Antibody Fv variants against a Chitinophagaceae GNAT protein

The target is a predicted N-acyltransferase of the GNAT family from Chitinophagaceae. The site is a largely helical surface with adjoining loops, mixing exposed hydrophobic side chains with acidic ones.

Target sequence: MAIQIIDYGSEAYMQMLQLRHQILRKPLGLELSKRDTVEDESDILIGCFESDKIMGCCMLKKMDAGSMRLRQMAVHSGLQGKGVGRALVGFAETIALDFGYGHMILHARNSAVGFYQKLGYQVFGEPFTEVSLPHRLMEKRLERLL

Starting Fv: VH: QVQLQESGPGLVKPSETLSLTCTVSGFSVSGNIWHWVRQAPGKGLEWLGVIVAPNITFYNTPFTSRLTISVDTSKNQFSLKLSSVTAADTAVYYCARGEGQTIKHWGQGTLVTVSS VL: EIVLTQSPDFQSVTPKEKVTITCRASQSVKKYLHWYQQKPDQSPKLLIKHASTLISGIPSRFSGSGSGTDFTLTINSLEAEDAATYYCQQSNRVPRTFGQGTKLEIK

Predicted starting complex, target first:
Amino acid sequence: MAIQIIDYGSEAYMQMLQLRHQILRKPLGLELSKRDTVEDESDILIGCFESDKIMGCCMLKKMDAGSMRLRQMAVHSGLQGKGVGRALVGFAETIALDFGYGHMILHARNSAVGFYQKLGYQVFGEPFTEVSLPHRLMEKRLERLL
Amino acid sequence: QVQLQESGPGLVKPSETLSLTCTVSGFSVSGNIWHWVRQAPGKGLEWLGVIVAPNITFYNTPFTSRLTISVDTSKNQFSLKLSSVTAADTAVYYCARGEGQTIKHWGQGTLVTVSS
Amino acid sequence: EIVLTQSPDFQSVTPKEKVTITCRASQSVKKYLHWYQQKPDQSPKLLIKHASTLISGIPSRFSGSGSGTDFTLTINSLEAEDAATYYCQQSNRVPRTFGQGTKLEIK
Repeated sequence: MAIQIIDYGSEAYMQMLQLRHQILRKPLGLELSKRDTVEDESDILIGCFESDKIMGCCMLKKMDAGSMRLRQMAVHSGLQGKGVGRALVGFAETIALDFGYGHMILHARNSAVGFYQKLGYQVFGEPFTEVSLPHRLMEKRLERLL
Repeated sequence: QVQLQESGPGLVKPSETLSLTCTVSGFSVSGNIWHWVRQAPGKGLEWLGVIVAPNITFYNTPFTSRLTISVDTSKNQFSLKLSSVTAADTAVYYCARGEGQTIKHWGQGTLVTVSS
Repeated sequence: EIVLTQSPDFQSVTPKEKVTITCRASQSVKKYLHWYQQKPDQSPKLLIKHASTLISGIPSRFSGSGSGTDFTLTINSLEAEDAATYYCQQSNRVPRTFGQGTKLEIK
């Protein structure tokens, strides 16, 4: 199992798009749009692979004031609960630190709040609705491990 | 076992739209990555494009204005439409399934001739 | 667009000879280069993925090497059934591109 940065427009990026559709959009009766793919070009794209097959992904969007937003977390259905998500978040935090960002923000579906809390994230702000599902803002101050 | 079969008219008039369907068995068209590749007689392989999810396609540069790739999940098929064809579009057309970062399962190919 | 240039375009070979086919990319494709075999009137068949990984079921006389811009397909002891056209293909960037092909014929 290997975690790496994905180049926009690569074959690995195509696998990432398919995984995001299957996990994040299809269950809600929604689709990714072409506009979504254009916006991905400015983000840091992260994938977890077994051999040459994607098992999970996420993305980092640069925000103002030294913050990064973790977004589009998707893990293959057969591998959820097996530590892929934790590994992706850990890698993403390291990448954010390497880019000089000390603060991570994310939008968690209510069902995922517990997962991020175990990783040191805290809920803040008001509840909100995104893609017709209840969400919470969550954040973590990042520190380099010694 | 995976089988892919191209079908459609073997003859298309210039300026019209070339339309092909790939019928898939052994795999669901949903949840897979699908390519179209063509080969002009006596020439090499030319990648046309790919569909990775509904409404998410990538096309080779010369075809971006003329090519449409789509999926019909009810028939377990995906399709190609190439508008404004000329004799230069005469080729064997292959549909194919992506596996990882490669193109592993190929149809038999179907010859389409563009002629008046 | 990444251009792949194969060499040679054509080679007439004797069985049991070692055959080497090269593929040069116009810019780095890292290890995302794959080799296909196409026999007359047949669909392409994947031989090697990621420059050097042999596909299950492909004879061990086939091997691949290289990274970045320079890649090689080797057939160590050619057999008559290896008469075909060979293509390299890159998956590092969209659009996906193929080399122009190398045709091998048996003398």

All structures and binding outcomes described here are computed, and none has been measured. Binder residues are marked HC (heavy chain) or LC (light chain), and target residues have no prefix. Numbering is sequential along each chain and follows no antibody scheme.

In the starting model, CDR-H2 lies against target M14, L17 and H21 and reaches the stretch from E31 to T37. The light chain supplies salt bridges, pairing LC K30 with D7, LC R96 with E11 and LC K49 with D52. Each step is compared with the working design, the best-ranked sequence up to that point.

Step 1. HC G100S, in CDR-H3, ranks worse. The glycine only grazes target E11, Q15 and D52, and the serine variant cannot be placed reliably on the target. The loop may need glycine's small size or backbone freedom, though the contacts do not establish this.

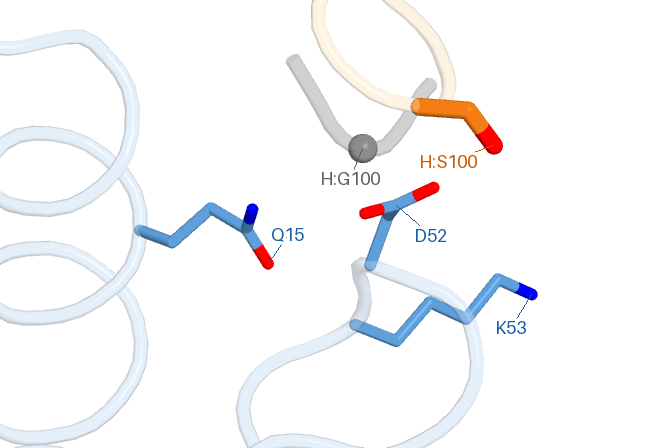
HC G100S, with the old residue in gray, the new side chain in orange and target Q15, D52 and K53 in blue. Dashes in these pictures mark polar contacts in a single prediction; the discussion ignores those that don't recur across predictions.

Step 2. With HC S30A in CDR-H1, the design ranks worse. The serine sits at the rim, in marginal contact with target Q22 and K26, and the alanine variant gives no dependable model of the complex. Such faint contacts do not explain why removing the hydroxyl matters.

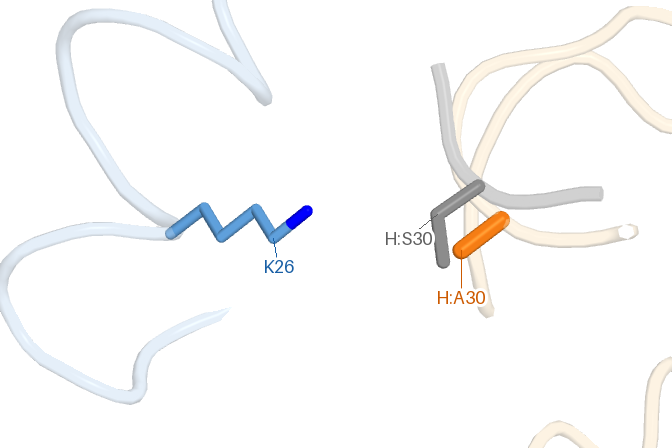
HC S30A beside target K26.

Step 3. The CDR-H2 substitution HC I56W ranks worse. Isoleucine fits against target L32, S33 and T37, whereas with tryptophan the binding geometry is uncertain. A plausible reading is that the rigid indole is too bulky for a space that suits a branched aliphatic side chain.

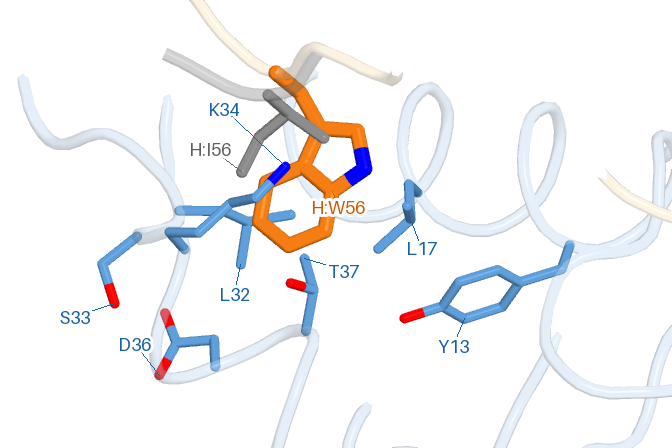
HC I56W laid onto the earlier design's pose, among target residues including L32, S33, K34 and T37.

Step 4. HC F58M, also in CDR-H2, ranks worse. The phenyl ring covers a hydrophobic patch formed by target Y13, M14 and L17, and no trustworthy arrangement emerges with methionine. Methionine is nonpolar but flexible, so it may be a poor replacement for a flat ring here.

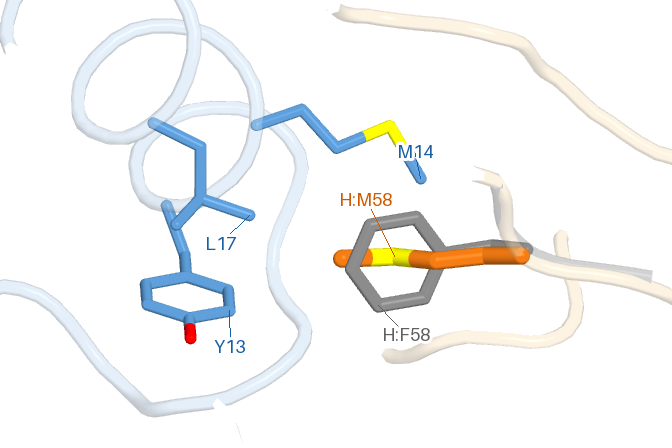
HC F58M with target Y13, M14 and L17.

Step 5. HC V52I adds a single carbon in CDR-H2 and ranks worse. Valine rests on target M14 and L17, while the isoleucine model is too uncertain to assign contacts. The fit against the helix may already be close enough to leave little spare room.

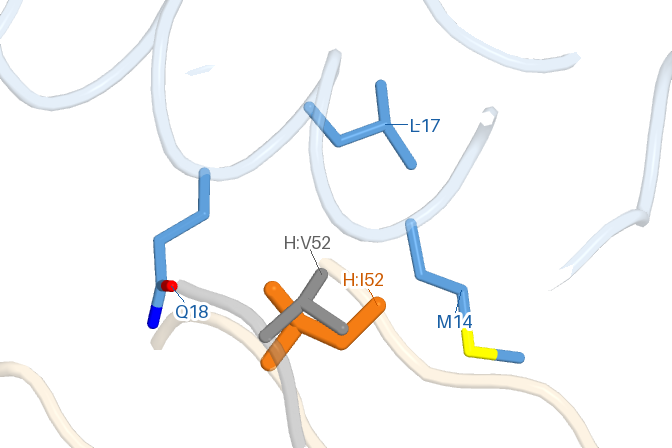
HC V52I facing target M14, L17 and Q18.

Step 6. In CDR-L2, LC H50Y ranks worse. Histidine lies against target D52, and the tyrosine variant has no well-defined placement. The smaller, more polar imidazole may be a better neighbor for the carboxylate.

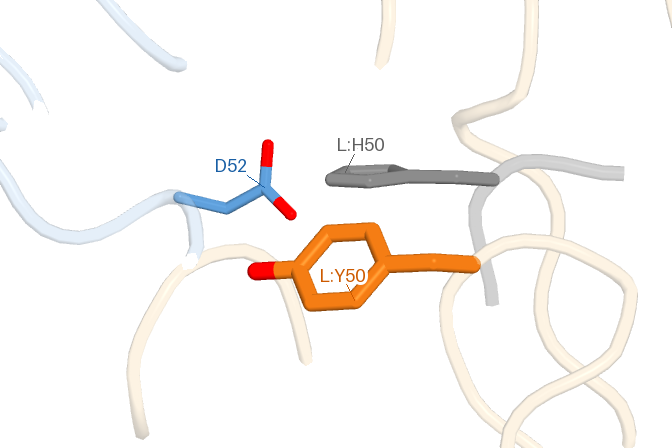
LC H50Y next to target D52.

Step 7. HC F58I ranks worse, so the starting sequence remains the working design. The substitution removes the ring that covers target Y13, M14 and L17, and the resulting complex is not predicted with confidence. Together with step 4, this suggests that hydrophobicity alone is insufficient and that a broad aromatic face matters.

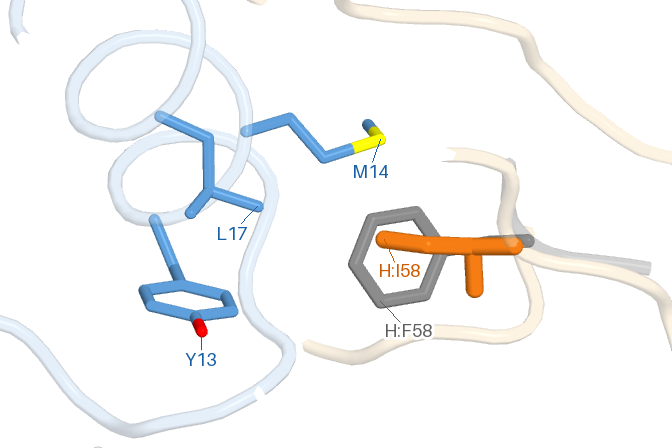
HC F58I with target Y13, M14 and L17.

Step 8. HC A53L, in CDR-H2, ranks far better and enters the working design. Alanine contacts target H21, while leucine spans both Q18 and H21, about a helical turn apart. Nearby, HC I33 gains contact with M14, the HC V52 backbone hydrogen-bonds to Q18, and HC N55 bonds to the backbone of L32. In exchange, HC G31 loses its backbone bond to Q18, HC I33 leaves Q15 and HC P54 leaves H21. The likely explanation is that leucine fills space that alanine leaves open and seats the loop more favorably along the helix.

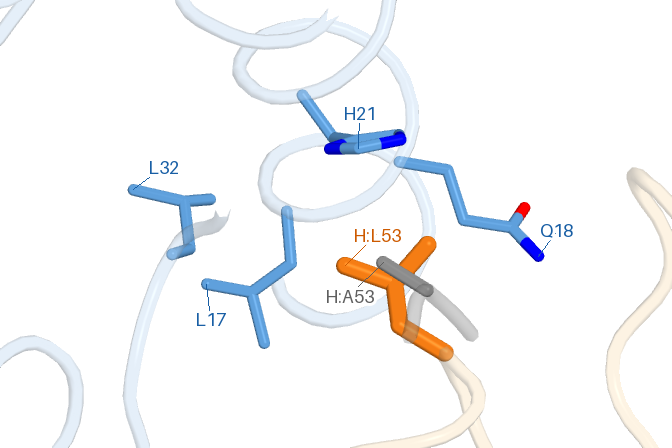
HC A53L among target L17, Q18, H21 and L32.

Step 9. The design ranks better with LC N92R in CDR-L3, and this substitution is carried forward. Asparagine hydrogen-bonds to target D7, whereas arginine lies against that residue and forms a salt bridge with it. Either the complementary charge or the added contact surface could account for the gain.

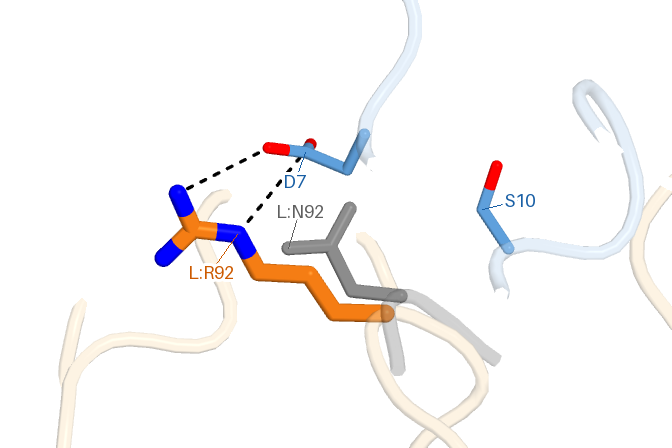
LC N92R near target D7 and S10.

Step 10. LC R92L ranks about the same, and arginine stays. Leucine keeps the packing against target D7 but cannot form the salt bridge. LC Y32 gains a hydrogen bond to D7, and LC R96 loses contact with S10. A positive charge at LC 92 therefore appears dispensable: packing may be what both residues offer over asparagine, or the new tyrosine bond may compensate.

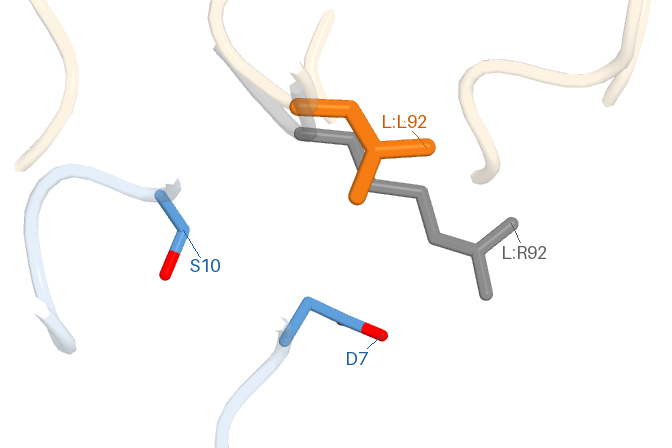
LC R92L near target D7 and S10.

Step 11. HC N55H, in CDR-H2, leaves the ranking essentially unchanged and is not kept. Asparagine hydrogen-bonds to target E31 and the L32 backbone, while histidine simply leans on E31. HC L53 and HC I56 both gain contact with L17, so added nonpolar packing may offset the lost bonds.

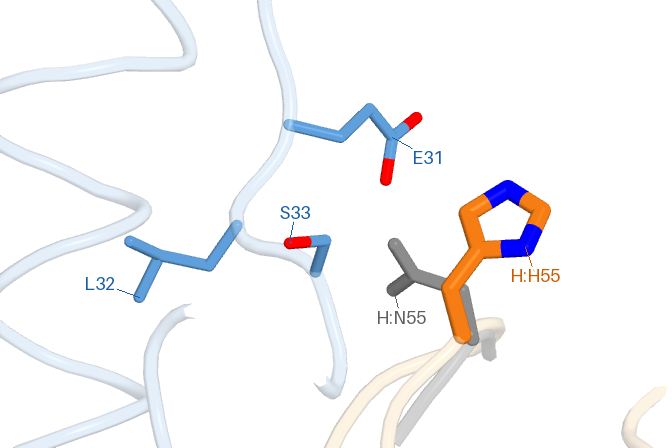
HC N55H alongside target E31, L32 and S33.

Step 12. HC G98S, in CDR-H3, ranks better and joins the working design. Glycine hardly reaches target E11, but the serine hydroxyl hydrogen-bonds to it, and HC H35 now does too. HC Q101 adds contact with A12 and a bond to the D52 backbone, while HC I33 loses contact with Q18. A carboxylate within an interface needs partners to replace water, and a small donor probably helps supply them without crowding.

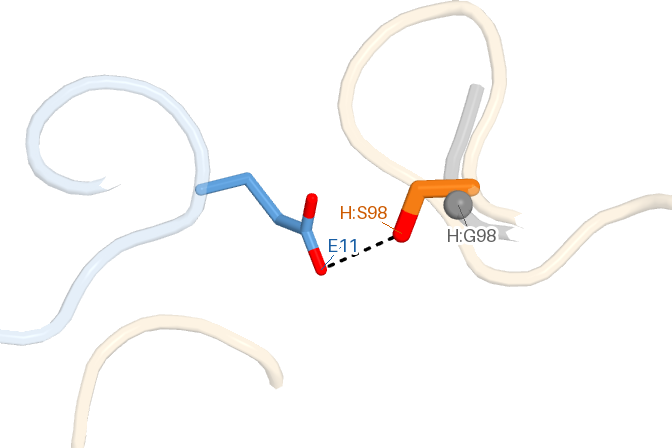
HC G98S with target E11.

Step 13. HC F58W ranks about level with the working design, which keeps phenylalanine. At this stage the phenyl ring touches target M14 and L17, and the indole extends to Y13, K34 and T37 as well. LC K30 and LC Y32 gain packing against D7, with LC Y32 also hydrogen-bonding to it. LC R93 loses its salt bridge to D7, and LC V94 loses contact with G9. The wider footprint brings no clear benefit. Tolerance of tryptophan fits an aromatic preference, although the methionine and isoleucine results come from an earlier background.

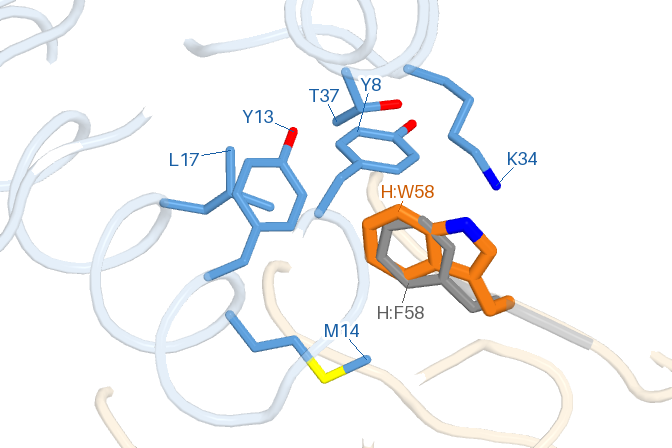
HC F58W surrounded by target Y8, Y13, M14, L17, K34 and T37.

Step 14. HC H35R, in CDR-H1, ranks worse and is dropped. Arginine replaces histidine's hydrogen bond to target E11 with a salt bridge, but HC S98 loses its own bond to E11. HC V52 also loses packing against Q18, HC I33 gains Q15 and Q18, and the hydrogen bonding between HC Q101 and D52 rearranges. The long side chain seems to disturb the polar network by more than its charge repays.

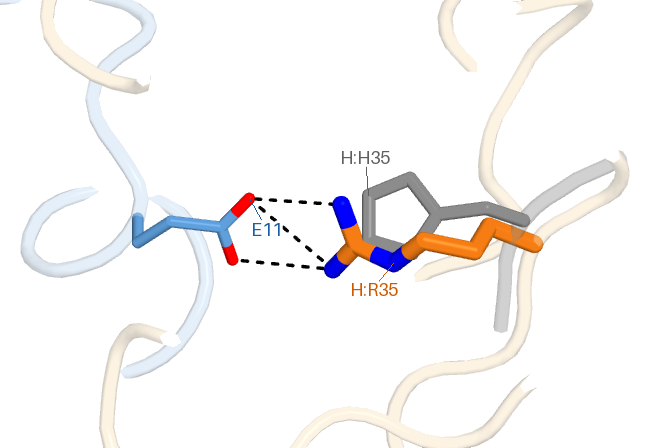
HC H35R with target E11.

The best design overall is the one from step 12, carrying HC A53L + HC G98S + LC N92R. It ranks far better than the start, and its interface is predicted with confidence.

Final Fv: VH: QVQLQESGPGLVKPSETLSLTCTVSGFSVSGNIWHWVRQAPGKGLEWLGVIVLPNITFYNTPFTSRLTISVDTSKNQFSLKLSSVTAADTAVYYCARSEGQTIKHWGQGTLVTVSS VL: EIVLTQSPDFQSVTPKEKVTITCRASQSVKKYLHWYQQKPDQSPKLLIKHASTLISGIPSRFSGSGSGTDFTLTINSLEAEDAATYYCQQSRRVPRTFGQGTKLEIK

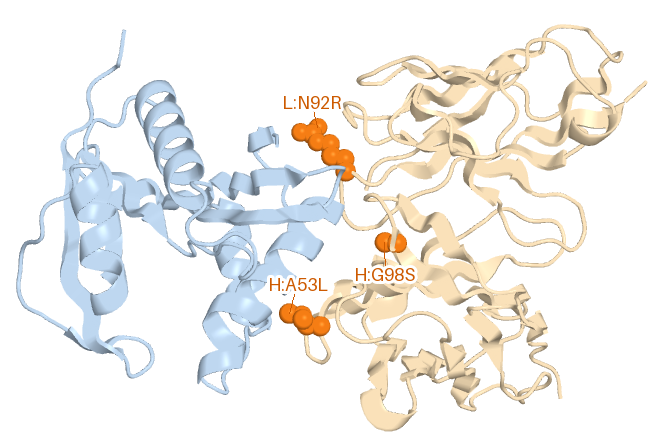
The whole final complex, with the target in pale blue, the binder in pale orange and the side chains that differ from the start as orange spheres.

Against this target, the predictions favor a closely fitted hydrophobic CDR-H2 over M14, L17, Q18 and H21. Leucine at HC 53 gives the largest gain, alongside valine at HC 52 and an aromatic ring at HC 58. On the adjoining stretch, isoleucine suits HC 56, and HC 55 accepts asparagine or histidine.

The acidic residues call for different partners. Around target E11, the models favor compact hydrogen-bond donors, HC S98 and HC H35, beside the salt bridge from LC R96. At target D7, either arginine or leucine serves at LC 92, with LC K30 nearby providing positive charge. Target D52 pairs with LC K49 and HC Q101.

The predictions argue against extra bulk at HC 52 and HC 56, aliphatic replacements at HC 58, and arginine at HC 35 despite its salt bridge. They also favor keeping HC S30, HC G100 and LC H50, for reasons the contacts leave less clear.